Engineer: The target is riboflavin kinase from Methanobacteriales: MRLNGEVTTGLGKAAFFLSQDFYVENFIANCGFKPFPGTLNVIVDDKYLKEINEVKDNCENIIEPDEGFGAVKYIKAVLNDEINGAIVFPAKTQHTENYLEFIAEAKLRDELNLEDGDTVTIEF

The starting antibody Fv, numbered sequentially along each chain, is: VH: QITLKESGPTLVKPTQTLTLTCTFSGFSADSEDEILSWIRQPPGKALEWLASILDEYVKNNNPSLKSRLTVTKDTSKNQVVLTMTNMDPVDTATYYCARIDLEGPDSEAFDIWGQGTLVTVSS VL: DIQMTQSPSSLSTSVGDRVTITCRASQDVGGFLAWYQQKPGKAPKLLIYAADKLQSGVASRFSGSGSGTDFTFTISSLQPEDVATYFCQQGLSFTFTFGQGTKLEIK

Folding the sequences together gives this model.
């Protein structure tokens, strides 16, 4: 699947949780990279929501919950045809359905010189 | 108004265990957006981060001190407790409680500090 | 462990002068750098966060710049009340390290 979306401001809370050993160890083991402690947040058009929900519902890539750490579904993906990373679907999210969170080893805003409102492409 | 206040012994002997309490107010003890941290400063030296806690499960310790540190949060008393084992004279420092607001733009900086408490480790 | 090295270790200058303090990280910390002011017997006070953002209620004569490994803190026109020690702090991955401090005095 290939979609376009707009970069938006994330929350420091995602950065704090991604710094925890539980998630760091799981992403190293399952995705092959140590995540930068933060997410690139992307708002997508509602036209993508049905397909995103089908992919999410059929996703078998899960970090299982453990003592205070929620489950996270993940899908390896490529940002702007250039950066390997993953889309994450935390079980404990307050985001709307058109909100995607992307993780990678690098800080993507700095690596790609991104600002809020910039368009990005995610392929997965 | 958010306030933080450190309390505990001012003098401990080498090898003893230090227990310090940070009493906080102005936010819910159940908050998932408020990280409380312990930071110390030896006289005339740099600040050293010790530990941070969000809740019972989600916390970080300074790796170089990890085996000596325990941090807990008592939501019924609005308190965060630091325990540091095997105290040594080099641990003589002012110990601060400090806050990070995860919802704020300053989410990787300490925007509110307690007054600090001096702990002297001497025989 | 990310080492933070400040320069100079002390500085003596005149009221009205421009003050520049630098901070170098041993690794790339992006923009996750803060600056604090500490007066004797007091807790640190946050001045600058995210390398270049002024904390609410802080005077506009204070500023910061830089990213990656090299950071600069500036007081555009030194005031008598600015006599203090100044520290940088990195916060990457929520594992914090502080610079050793720069003691600022007035001649």
């Amino acid at each position: 699947m290939r979609l376009n979306g707009e970069v938006t401001t994330g929350l420091g809370k995602a950065a704090f949780f991604l710094s925890q050993d539980f998630y760091v160890e799981n992403f190293i083991a399952n995705c092959g990279f140590k995540p930068f402690p933060g997410t690139l947040n992307v708002i997508v058009d509602d036209k993508y929501l049905k397909e995103i929900n089908e992919v999410k519902d059929n996703c078998e890539n899960i970090i299982e919950p453990d003592e205070g750490f929620g489950a996270v579904k993940y899908i390896k993906a490529v940002l702007n045809d250039e950066i390997n990373g993953a889309i994450v679907f935390p079980a404990k999210t307050q985001h709307t359905e058109n909100y995607l969170e992307f993780i990678a080893e690098a800080k993507l805003r700095d690596e790609l010189n991104l600002e809020d409102g910039d368009t990005v492409t995610i392929e997965f | 108004q958010i306030t933080l206040k450190e309390s505990g012994p001012t003098l401990v002997k080498p090898t003893q265990t230090l227990t310090l309490t940070c009493t906080f107010s102005g936010f819910s003890a159940d908050s998932e957006d408020e990280i409380l941290s312990w930071i110390r400063q030896p006289p005339g030296k740099a600040l050293e981060w010790l530990a941070s806690i969000l809740d019972e499960y989600v916390k970080n310790n300074n790796p170089s001190l990890k085996s000596r540190l325990t941090v807990t949060k008592d939501t019924s008393k609005n308190q965060v407790v630091l325990t540091m084992t095997n105290m040594d004279p080099v641990d003589t420092a002012t110990y601060y409680c400090a806050r990070i607001d995860l919802e704020g733009p300053d989410s990787e900086a300490f925007d509110i500090w307690g007054q600090g408490t001096l702990v002297t480790v001497s025989s | 462990d990310i080492q933070m090295t400040q320069s100079p270790s002390s500085l003596s200058t005149s009221v009205g002068d421009r003050v520049t303090i630098t901070c170098r990280a041993s690794q790339d910390v992006g923009g996750f750098l803060a600056w604090y002011q500490q007066k004797p017997g007091k807790a640190p006070k946050l001045l600058i966060y995210a390398a270049d953002k002024l904390q609410s209620g802080v005077a506009s004569r204070f500023s910061g710049s830089g990213s990656g490994t090299d950071f600069t803190f500036t007081i555009s026109s030194l005031q008598p009340e600015d006599v203090a020690t100044y520290f940088c702090q990195q916060g990457l991955s929520f594992t914090f390290t502080f610079g050793q401090g720069t003691k600022l005095e007035i001649k």

Analyst: All structures and outcomes here are computed predictions, not experimental measurements.

Engineer: What does heavy L54G, in CDR-H2, do?

Analyst: Predicted binding is weaker. The leucine rests against target F16 and F17, and glycine has no side chain to cover those rings. Lost hydrophobic contact is the likely cause, though the mutant cannot be placed reliably on the target. The starting sequence remains the working design.

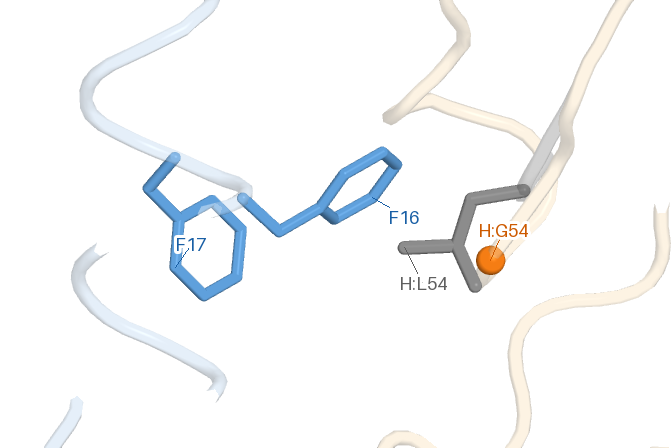
Heavy L54G beside target F16 and F17, with the old side chain in gray, the new in orange and target residues in blue. Each close-up shows one of several predicted models, with close polar atoms joined by dashes; the text follows the consensus of the predictions, so the two can differ.

Engineer: And light G30Y, in CDR-L1?

Analyst: The modelled interface improves greatly. Glycine only grazes target D110, whereas tyrosine lies against target F36 and K107. Its ring probably fills open space beside the phenylalanine and the lysine's hydrocarbon stem. Heavy V58 also gains contact with target F69. The mutation joins the working design.

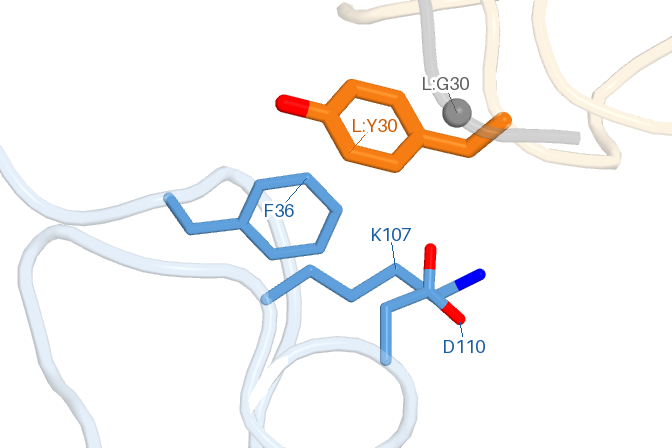
Light G30Y with target F36, K107 and D110.

Engineer: How does heavy N60H, in CDR-H2, compare with that?

Analyst: It is about level by the score. Asparagine hydrogen-bonds to target Q20, which histidine merely brushes, and the backbone hydrogen bond between heavy L102 and target G12 also disappears. Those bonds may contribute little, since the contacts show nothing that compensates. The working design keeps asparagine.

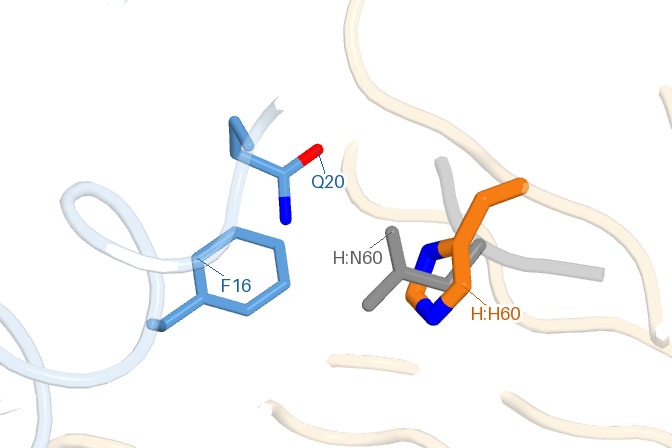
Heavy N60H with target F16 and Q20.

Engineer: What about heavy I35L, in CDR-H1?

Analyst: This mutant outperforms the working design in silico, so leucine is carried forward. Both side chains meet target F16, and the contacts alone do not explain the gain. Leucine branches farther from the backbone, which may let the same hydrophobic volume fit the ring better.

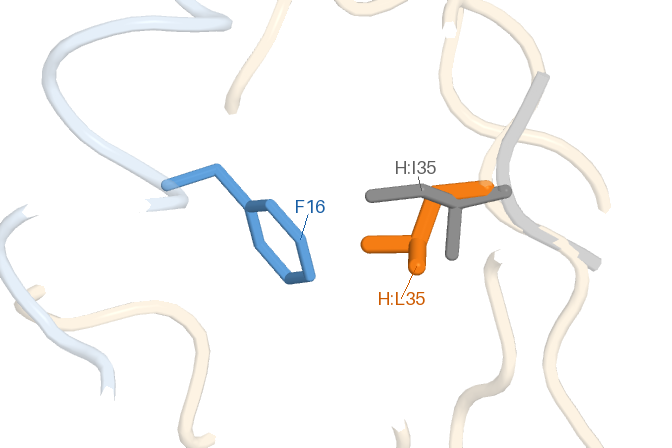
Heavy I35L beside target F16.

Engineer: In CDR-L3, what happens with light F94M?

Analyst: It is predicted to weaken binding sharply. Phenylalanine sits against A15 and F16 in a target helix, while the methionine mutant yields no trustworthy bound arrangement. A flexible chain may be a poor substitute for a flat, rigid ring here, even though both are hydrophobic. Phenylalanine stays.

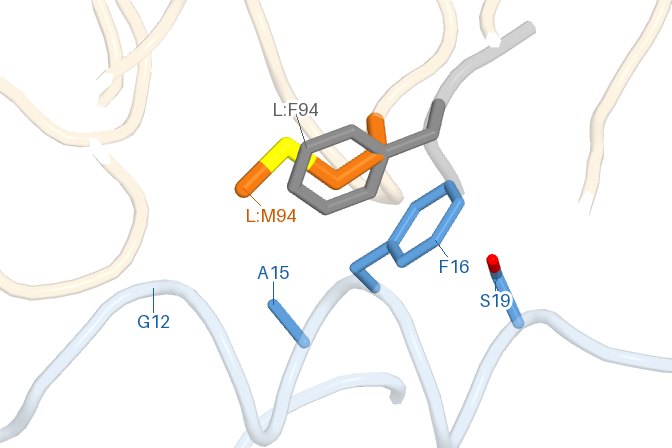
Light F94M with target G12, A15, F16 and S19.

Engineer: Back in CDR-L1, how does light Y30I fare?

Analyst: The modelled interface deteriorates badly. In the working design, tyrosine contacts target F36 and K107, and its backbone now hydrogen-bonds to that lysine. Isoleucine retains only the contact with target F36. The shorter, branched side chain seems unable to cover the same surface, and tyrosine is kept.

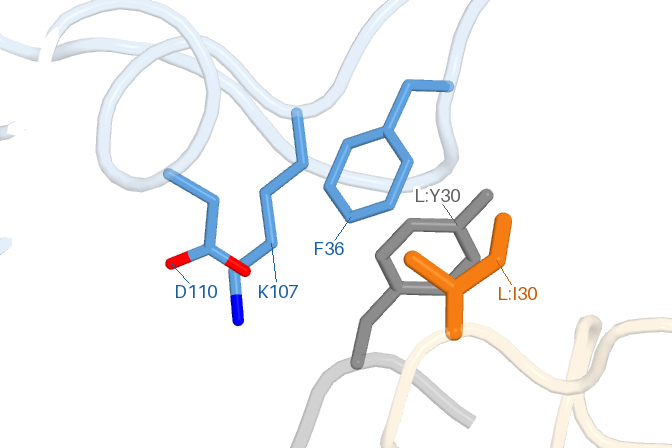
Light Y30I with target F36, K107 and D110.

Engineer: Heavy E103A removes a charge from CDR-H3. What follows?

Analyst: Predicted binding is essentially unchanged. Glutamate only skims target L11, K13 and Q94, and alanine skims just the leucine. The glutamate forms no salt bridge with target K13, which may be why its charge is dispensable. Elsewhere, heavy N60 gains a hydrogen bond to target Q20, absent from the current working design, while heavy L54 loses contact with target F16. The mutation is not adopted.

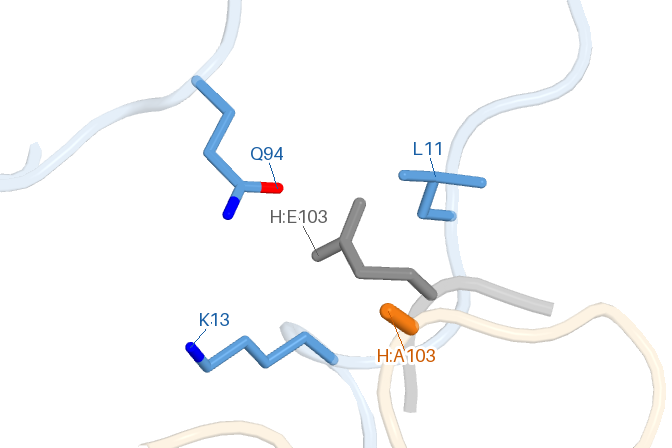
Heavy E103A with target L11, K13 and Q94.

Engineer: What does light F94I give?

Analyst: A mutant that is inferior by the score. Isoleucine keeps contact with target F16 but trades target A15 for the polar S19 and Q20. Light L92 gains contact with target P37 and heavy N60 bonds to target Q20, while heavy L54 loses target F16. Together with the methionine result, this suggests that the aromatic ring's fit matters more than the added contacts. The working design retains phenylalanine.

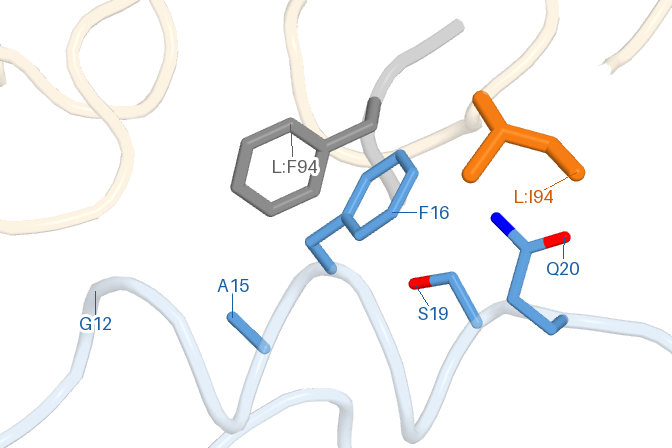
Light F94I with target G12, A15, F16, S19 and Q20.

Engineer: And heavy V58Y, in CDR-H2?

Analyst: It underperforms in silico. Valine nestles among target F16, F17, G68 and F69. Tyrosine keeps the aromatic neighbours, exchanges target G68 for Q20 and hydrogen-bonds to target Y23, while heavy N60 again bonds to target Q20. These contacts do not explain the decline, though the larger ring may crowd a space that suits valine. Valine stays.

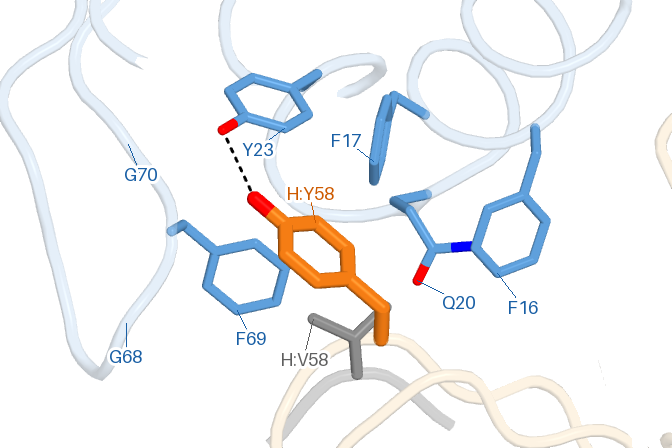
Heavy V58Y with target F16, F17, Q20, Y23, G68 and F69.

Engineer: How about light Y30V?

Analyst: Predicted binding is weaker. Valine touches target F36 and K107, as tyrosine does, but the backbone hydrogen bond to the lysine is gone. Isoleucine lacks it too, so branching near the backbone may shift the loop, besides offering less surface than a ring. Tyrosine remains in place.

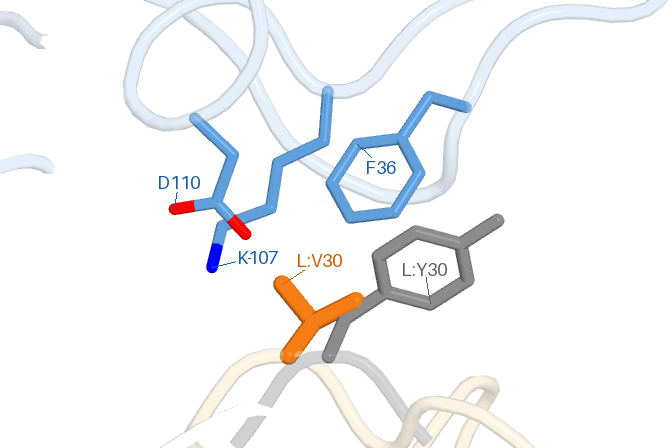
Light Y30V with target F36, K107 and D110.

Engineer: What is the effect of heavy N60S?

Analyst: The modelled interface holds about steady. In the current working design, asparagine has only glancing contact with target F16 and Q20, and serine makes no lasting contact at all. As with histidine, the result suggests that this position bears little load. The mutation is left out.

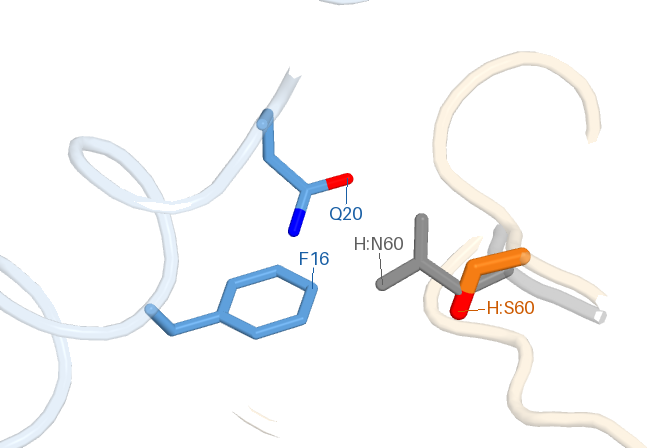
Heavy N60S with target F16 and Q20.

Engineer: Heavy E108R reverses a charge in CDR-H3. How does it do?

Analyst: It is predicted to strengthen binding. Glutamate has no persistent contact with the target, whereas arginine hydrogen-bonds to the backbone of target P37. A proline's backbone offers only a carbonyl acceptor, so the gain plausibly comes from arginine's reach and its ability to donate a hydrogen bond.

The loop also engages target G12, through a backbone-to-backbone hydrogen bond from heavy G104 and contact from heavy D106, and heavy N60 bonds to target Q20. These shifts may contribute as well. Arginine enters the working design.

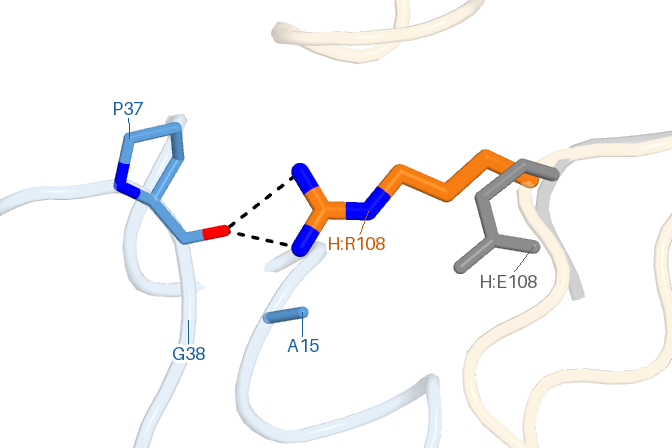
Heavy E108R with target A15, P37 and G38.

Engineer: What comes of heavy Y57W, in CDR-H2?

Analyst: By the score, it is neither superior nor inferior. Both rings lie along the target loop at E67 and G68. The larger tryptophan finds no new partner, which may explain the tie. The working design keeps tyrosine.

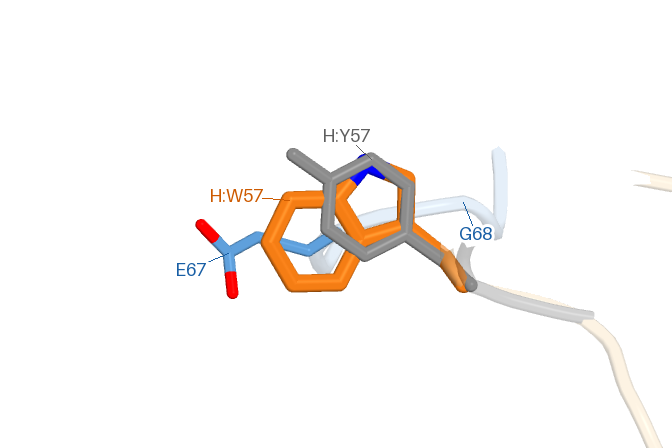
Heavy Y57W with target E67 and G68.

Engineer: And heavy R108W?

Analyst: Predicted binding is much weaker. Arginine's hydrogen bond to the backbone of target P37 is lost, and tryptophan only brushes target A15. Heavy D106 also loses contact with target G12, as does light L92 with target F36. The rigid ring probably cannot place a donor where arginine does, and its bulk may disturb nearby loops. Arginine is retained.

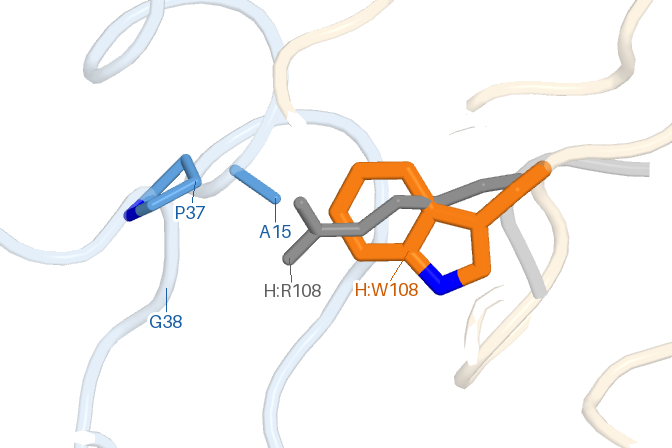
Heavy R108W with target A15, P37 and G38.

Engineer: Which design ranks highest overall?

Analyst: The one carrying light G30Y, heavy I35L and heavy E108R, whose predicted binding is far stronger than that of the starting design. Its sequence is: VH: QITLKESGPTLVKPTQTLTLTCTFSGFSADSEDELLSWIRQPPGKALEWLASILDEYVKNNNPSLKSRLTVTKDTSKNQVVLTMTNMDPVDTATYYCARIDLEGPDSRAFDIWGQGTLVTVSS VL: DIQMTQSPSSLSTSVGDRVTITCRASQDVYGFLAWYQQKPGKAPKLLIYAADKLQSGVASRFSGSGSGTDFTFTISSLQPEDVATYFCQQGLSFTFTFGQGTKLEIK

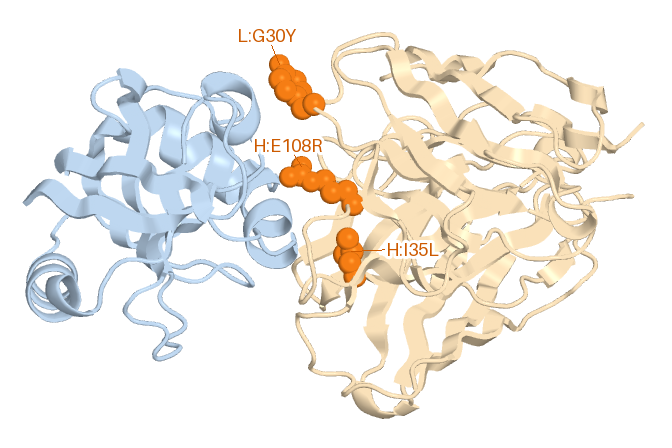
The whole final complex, with the target in pale blue, the binder in pale orange and the side chains that differ from the start as orange spheres.

Engineer: What does this target want from a binder?

Analyst: The predictions favor well-fitted hydrophobic cover around target A15, F16 and F17: leucines at heavy 35 and 54, a compact valine at heavy 58 and phenylalanine at light 94. At target F36 and K107, they favor tyrosine at light 30, with light F32 and L92 also meeting the target's ring. At heavy 108, they prefer a long, flexible donor, arginine, that reaches the backbone of target P37.

The best model also holds target G12 and K13 through heavy L102, G104 and D106 and a salt bridge from heavy D33, though no mutant tests those positions. Heavy 57, 60 and 103 tolerate the substitutions tried, with no predicted gain.

The predictions argue against stripping the side chain from heavy 54, replacing the rings at light 30 and 94 with aliphatic chains, and putting bulky aromatics at heavy 58 or 108.